Mutating a nanobody against an archaeal NusA-like factor

The target was an archaeal NusA-like transcription termination signal-binding factor, or possibly one domain of it: MMEKQKTVYDLELIKIINLFENITKARVKDAFYMKEVLTFIVFEGDMFKALGKNLVNLHRIEELLKKKVKIVEFNNDLVKFTANLIFPYKVKSITVEDKIVTIIDDDTKTKGLIIGAKAQNLRQYESVVKKYFDIEEIKVV

The starting nanobody, numbered sequentially along its chain like the target: QVQLVESGGGLVQAGGSLRLSCAASGFTLSFLEYAWYRQAPGKEREWVAAIYDVSGSTKYADSVKGRFTISRDNAKNTVYLQMNSLKPEDTAVYYCYVYNLEEYWGQGTQVTVSA

In silico complex, binder last:
């Protein structure tokens, strides 16, 4: 029996998504918590709507929800989506070979922050990317 | 540890110009907003100017419109404040501010405008 990959939202998250879309008029592709940060993935082209002029929409949503909010623009290009997802970290390059995404940077502190304690952040980035792309692993070098 | 370093402050005669710079030391972060604030002795810190990354738009406090210009150098990850036609009331400590998921503040640079 073929089973489609699905996203299950609890009732609270559904309400939060509706609030976000009503305020921003941006289309939400996905929403979840990355640690304490409420993260919205919006469809390509909707980043400005989501943020609002002078970040007004972002700040209003943070005020109403009393939560830190991160907005990630989806992209059908795996490298571009990975770059968007690891915001605010800026890296030298991102490459893909044999279903392995490699994040490349020279700064040890930045690499450590992307990986996180016991690779906890890196595993979460992997989990999100795997929802949309056929990959095996994300590495940081 | 993101460290913001302002430079370009100093003493200048009224009508003169100064250019403030703010660079992040040893950082590899992206930001959504870059701004300048200032605080005069005995007064509350006030917003001066902002530039927003995604839109590229700029915004200025009424007291500085037409005299101050905020700009960025993306290659150097540096934000600038060009201050022209300076007045004694522009005397303050100027702070660099940047925002992504967190707020980051510089240490401040003194600008003193003498009559």
């Amino acid at each position: 029996m073929m089973e489609k990959q699905k996203t299950v939202y609890d009732l609270e998250l559904i309400k939060i998504i509706n609030l976000f879309e009503n305020i921003t008029k941006a289309r939400v592709k996905d929403a979840f918590y990355m640690k304490e940060v409420l993260t919205f993935i919006v469809f390509e082209g909707d980043m400005f709507k989501a943020l609002g002029k002078n970040l007004v929409n972002l700040h209003r949503i943070e005020e109403l929800l009393k939560k830190k909010v991160k907005i990630v623009e989806f992209n059908n290009d795996l490298v571009k989506f990975t770059a968007n997802l690891i915001f605010p970290y800026k890296v030298k390059s991102i490459t893909v070979e044999d279903k392995i995404v490699t994040i490349i940077d020279d700064d040890t502190k930045t690499k450590g922050l992307i990986i996180g304690a016991k690779a906890q952040n890196l595993r979460q980035y992997e989990s999100v990317v795997k929802k949309y792309f056929d990959i095996e692993e994300i590495k940081v070098v | 540890q993101v460290q913001l370093v302002e430079s370009g402050g100093g003493l200048v005669q009224a009508g003169g110009s100064l250019r403030l710079s703010c660079a992040a030391s040893g950082f590899t972060l992206s930001f959504l907003e870059y701004a300048w604030y200032r605080q005069a002795p005995g007064k509350e810190r006030e917003w001066v100017a902002a530039i927003y990354d995604v839109s590229g738009s700029t915004k200025y406090a009424d007291s500085v419109k037409g005299r101050f210009t905020i700009s960025r150098d993306n290659a150097k990850n540096t934000v600038y404040l060009q201050m022209n036609s300076l007045k004694p009331e522009d005397t303050a400590v100027y702070y660099c501010y940047v925002y992504n998921l967190e707020e980051y503040w510089g240490q401040g640079t003194q600008v003193t405008v003498s009559a």

All structures and binding outcomes here were computed, and none was measured.

The first candidate carried T28V and S30R in CDR1. The predicted verdict was an impaired binder. In the starting design, T28 lay against target K90 and S30 against target F87, and their backbones hydrogen-bonded to those of target K90 and P88, respectively. The candidate had no reliable pose, so neither mutation could be singled out. The starting design remained the incumbent, the best so far.

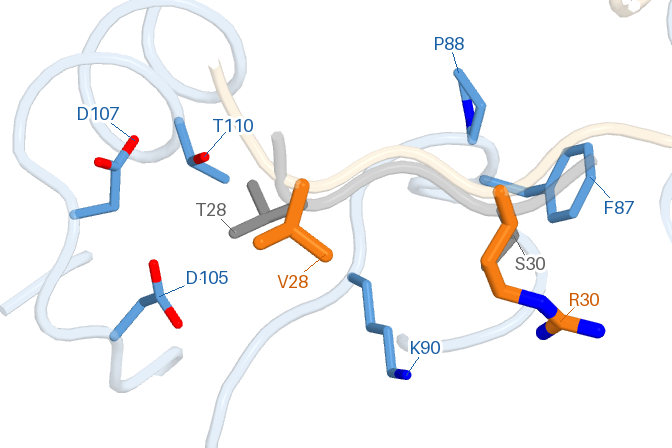
S30R and T28V near target F87, P88 and K90, with old side chains gray, new ones orange and target residues blue. The close-ups each come from a single predicted structure, whose polar contacts are dashed; the discussion ignores those that don't recur across predictions.

My read on D53P in CDR2 with N100D in CDR3 was a probable large loss in predicted affinity. Binder D53 had made no lasting contact, while N100 rested on target F87 and P88. No dependable pose emerged. A charge beside those nonpolar rings may have been costly, or proline may have strained its loop.

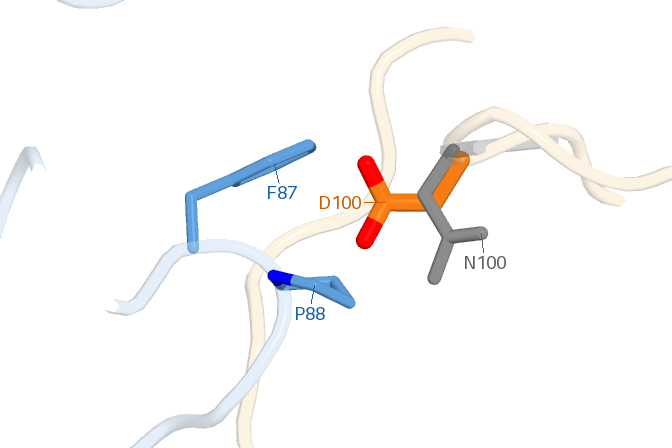
N100D beside target F87 and P88, laid onto the earlier design's pose.

Bearing S30R and L32Y in CDR1, the nanobody was predicted to bind much more strongly. R30 kept the serine's contacts, reached target K90, and hydrogen-bonded to target N84 and the A83 backbone. Binder L32 had touched target L51, L55 and F87, whereas Y32 met M47, L51, L58 and F87 and hydrogen-bonded to the I71 backbone.

Tyrosine plausibly suited this greasy patch because its ring could pack while its hydroxyl reached a polar partner. Binder T28 lost its backbone bond, but binder E33 and W47 gained contacts. Both mutations entered the new incumbent, sharing the credit.

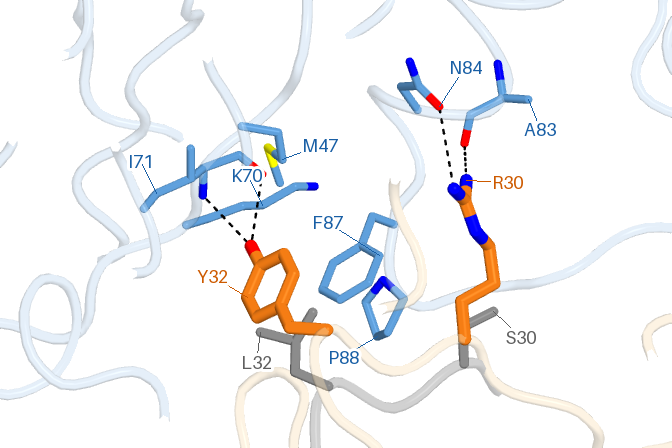
L32Y and S30R with target M47, I71, A83, N84 and F87.

Y52K in CDR2 and N100K in CDR3 had a large predicted consequence for complex formation: a loss. Binder Y52 had lain against target F48 and K53 and hydrogen-bonded to the N54 backbone. The candidate's placement was uncertain, but lysine there would put like charges together, and at binder position 100 it would again bring charge to target F87 and P88.

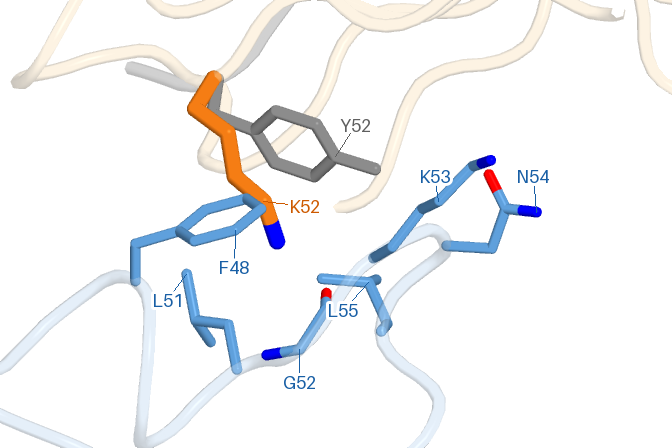
Y52K near target F48, K53 and N54, laid onto the earlier design's pose.

Basically, Y52W and V54A in CDR2 pushed predicted binding sharply downward. W52 touched only target N54, giving up the tyrosine's hydrogen bond and its packing with F48 and K53. Alanine merely grazed target M47, where valine had packed. The binder's framework residue W47 also lost its bond to target N54, suggesting that the disturbance spread beyond the loop.

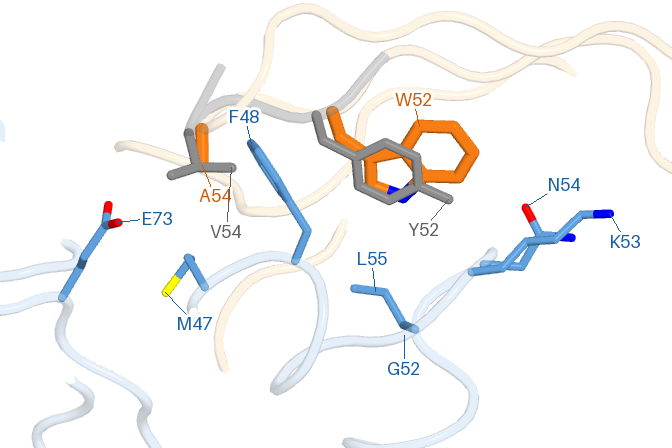
Y52W and V54A with target M47, F48, K53 and N54.

The candidate with L29I in CDR1 and Y99I in CDR3 was judged a greatly impaired binder in the predictions. L29 had rested on target P88 and Y89. Y99 had lain along target L55, L58 and H59 and hydrogen-bonded to E62. No trustworthy pose resulted, though isoleucine at 99 could supply neither the tyrosine's reach nor its hydroxyl.

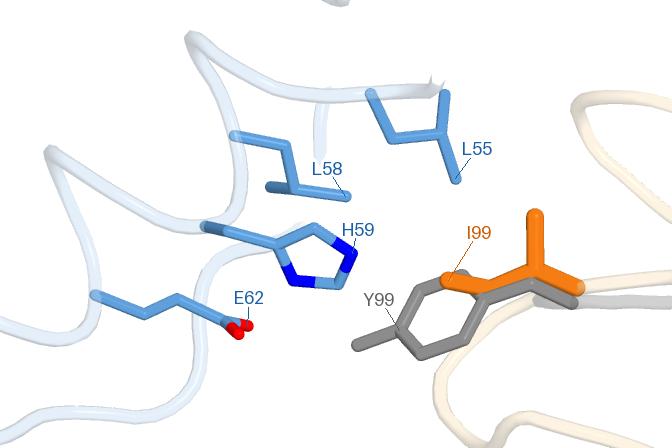
Y99I near target L55, L58, H59 and E62.

I read N100A and L101Y in CDR3 as a probable gain in modelled affinity. A100 kept contact with target F87 but let go of P88. Y101 retained the leucine's backbone bond to target K68 and its packing on K70, and extended to F87 and P88. The larger ring may have covered this nonpolar surface better, with alanine leaving it room.

Elsewhere, binder F27 gained target T110 and L113, and binder Y32 gained L55, while binder Y99 lost L58. The two mutations were carried forward together into the new incumbent.

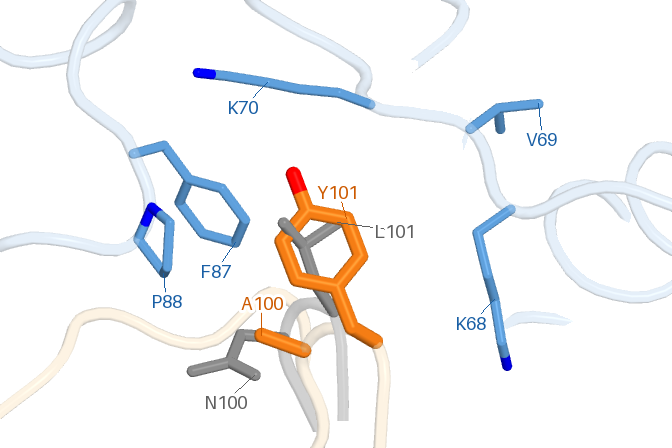
L101Y and N100A with target K68, K70, F87 and P88.

With R30H in CDR1 and S55P in CDR2, the nanobody was expected to bind far less strongly. Binder R30 had stretched across target F87, P88 and K90 and bonded to A83 and N84, while S55 only brushed target F48. The new pose was unresolved. Histidine may have been too short to keep those bonds, or proline may have distorted CDR2.

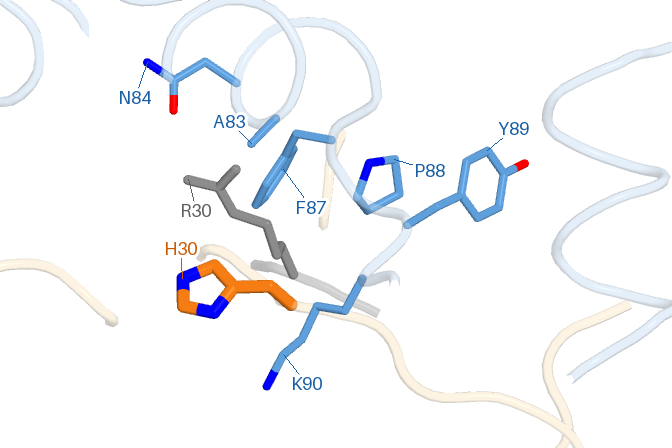
R30H near target A83, N84, F87, P88 and K90.

For E33R in CDR1 with Y52W in CDR2, the computed consequence was a large loss in complex formation. Binder E33 had touched target L55, and Y52 had fitted against target F48, K53 and L55. Without a reliable pose the cause stayed open, but tryptophan had now appeared at 52 in two poor candidates, hinting that a bulkier ring did not fit.

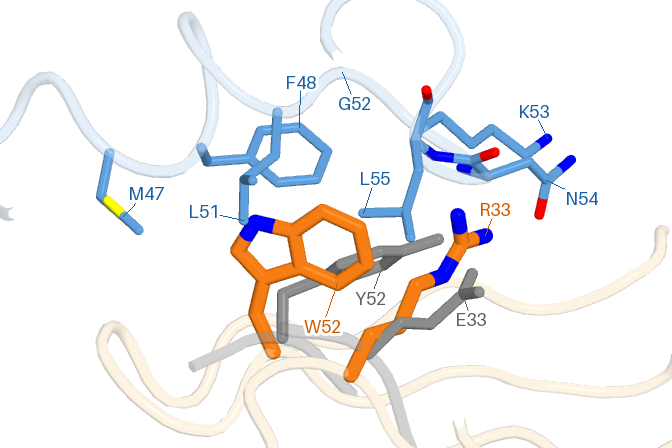
Y52W and E33R near target F48, K53, N54 and L55, laid onto the earlier design's pose.

In short, F27Y in CDR1 and D53E in CDR2 drove predicted binding steeply down. Binder F27 had nestled among target Y89, K109, T110 and L113. Y27 added a hydrogen bond to K109 but lost Y89 and T110, so the hydroxyl may have displaced the ring. Binder E53 made no lasting contact, where aspartate had skimmed target M47 and L51. A new hydrogen bond was evidently no guarantee of a gain.

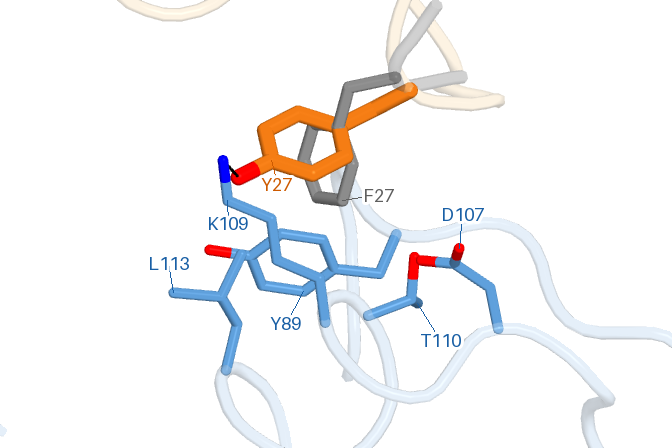
F27Y with target Y89, K109, T110 and L113.

For Y32Q in CDR1 with V54F in CDR2, the modelled verdict was a much weaker binder. Q32 preserved the bond to the target's I71 backbone and contact with F87, but abandoned M47, L51, L55 and L58. Binder F54 added target F48 and L51 to the valine's contact with M47, while binder Y52 lost its hydrogen bond. The result suggested that position 32 needed nonpolar bulk too, although F54 may have contributed by shifting CDR2.

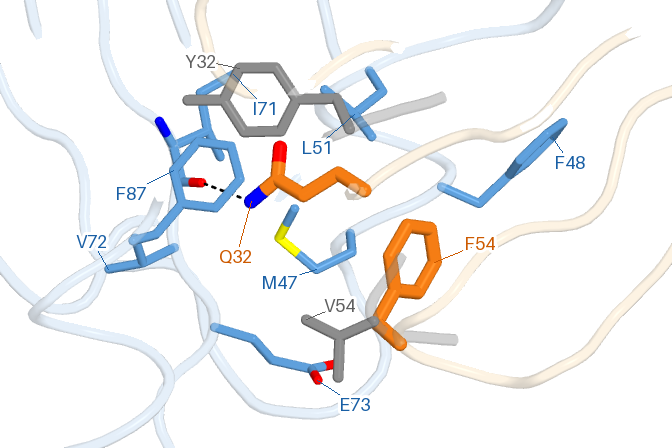
Y32Q and V54F with target M47, F48, L51, I71 and F87.

My reading of R30Y in CDR1 with Y52F in CDR2 was that predicted affinity probably fell a long way. No convincing pose was found. A rigid ring at 30 might not reproduce arginine's bonds to target A83 and N84, and phenylalanine at 52 lacked the hydroxyl that presumably bonded to the target's N54 backbone.

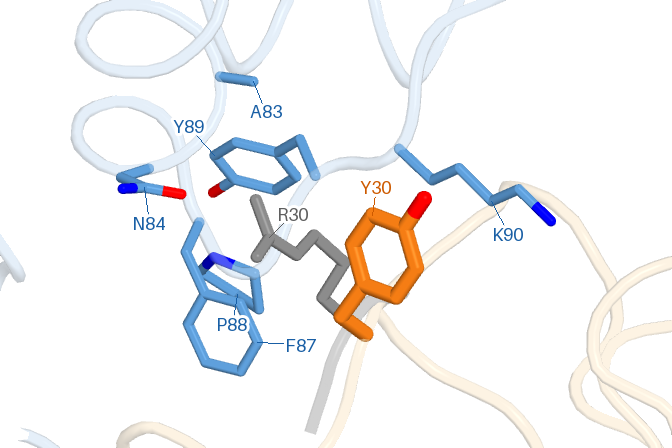
R30Y near target A83, N84, F87 and P88.

Carrying D53I in CDR2 and Y99H in CDR3, the nanobody was predicted to hold the target much less tightly. In the incumbent, Y99 packed against target L55 and H59, and its hydrogen bond now went to K68. The shorter histidine lost that bond and only grazed target L55, L58, H59 and E62. Binder I53 found no stable partner, and binder R30 lost its bond to target N84, so the loosening was not purely local.

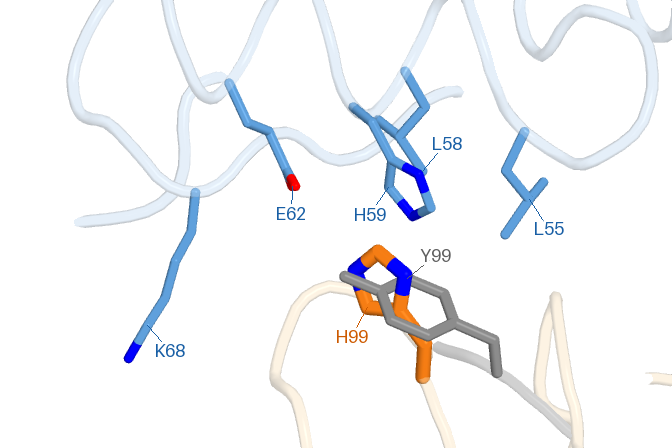
Y99H with target L55, L58, H59, E62 and K68.

Y32R in CDR1 and Y99A in CDR3 had a marked computed effect on complex formation: a loss. Both tyrosines had packed against target L55 and their respective neighboring surfaces, and both had made hydrogen bonds. The pose was undetermined, but arginine would bring charge into a hydrophobic patch, and alanine would probably leave a gap.

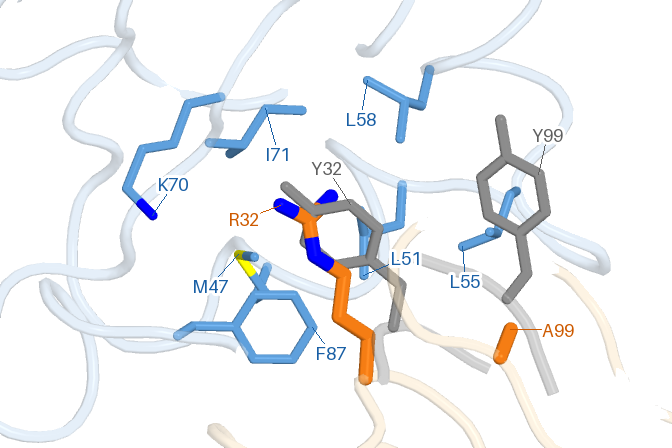
Y32R and Y99A near target M47, L51, L55, L58 and F87.

Put simply, S55H in CDR2 and Y99L in CDR3 sent expected binding far lower. Binder S55 had hardly met target F48, and the candidate had no dependable pose. Leucine at 99 remained hydrophobic but could not make the tyrosine's bond to target K68. Together with the other replacements there, this hinted that both ring and hydroxyl mattered.

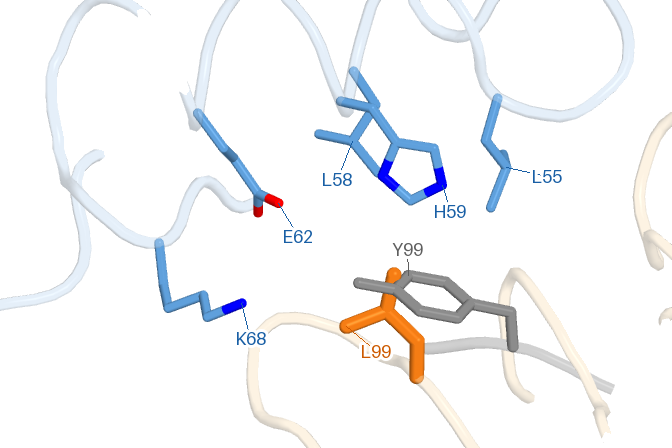
Y99L near target L55, H59 and K68.

The candidate with R30S and Y32L, which restored the starting CDR1, was predicted to be a severely impaired binder. S30 kept target F87 and the backbone bond to P88 but lost the bonds to A83 and N84. L32 kept target L51, L55 and F87 but lost M47, L58 and the I71 bond. This supported the value of R30 and Y32 as a pair, without separating them.

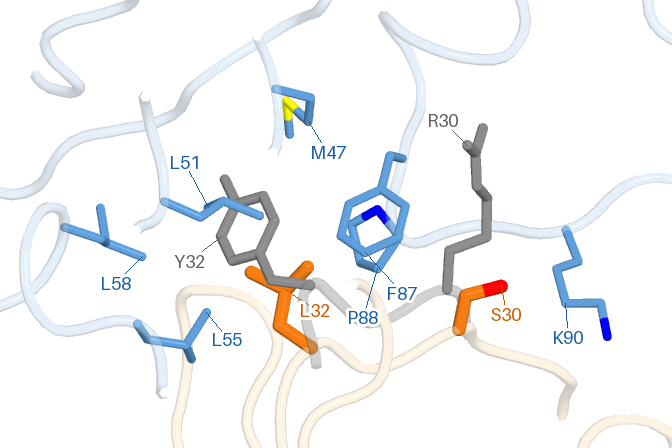
Y32L and R30S with target M47, L51, L55, L58, F87 and P88.

I took Y32M and E33R in CDR1 to mean a probable steep drop in computed affinity. The candidate could not be placed reliably. Methionine offered nonpolar bulk but no hydroxyl for the target's I71 backbone, and arginine reversed the charge of a binder residue that had touched target L55. Either could have been responsible.

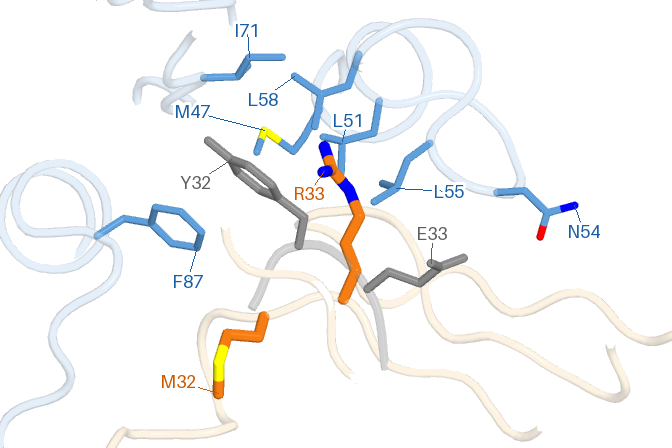
Y32M and E33R near target M47, L51, L55 and I71, laid onto the earlier design's pose.

The best design overall carried S30R, L32Y, N100A and L101Y. It was predicted to bind far better than the start, with a confidently modelled interface: QVQLVESGGGLVQAGGSLRLSCAASGFTLRFYEYAWYRQAPGKEREWVAAIYDVSGSTKYADSVKGRFTISRDNAKNTVYLQMNSLKPEDTAVYYCYVYAYEEYWGQGTQVTVSA

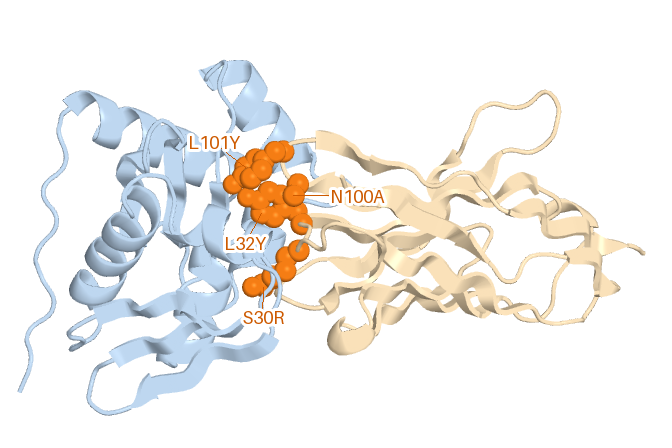
The final complex, with the target pale blue, the binder pale orange and side chains that differ from the start as orange spheres.

The predictions favored a binder that covered the target's nonpolar surface around M47, L51, L55, L58, F87 and P88 while hydrogen-bonding to nearby polar groups. Tyrosine did both at binder position 32, bonding to the target's I71 backbone, at 52, bonding to the N54 backbone, and at 99, bonding to K68. At binder position 30, the long arginine crossed target F87 to reach A83 and N84. In CDR3, a small residue at 100 beside an aromatic one at 101 suited target F87 and P88. Binder F27 and L29 added nonpolar packing around target Y89, and the framework contributed through W47, bonded to target N54, and N74 and N77, bonded to target K90.

The predictions disfavored candidates that replaced the tyrosines at binder positions 32, 52 or 99, gave up R30, put charge at 100, arginine at 33 or a hydroxyl on F27, or introduced proline into CDR2. Because mutations always came in pairs, these preferences were inferences about combinations, firmest where several different replacements pointed the same way.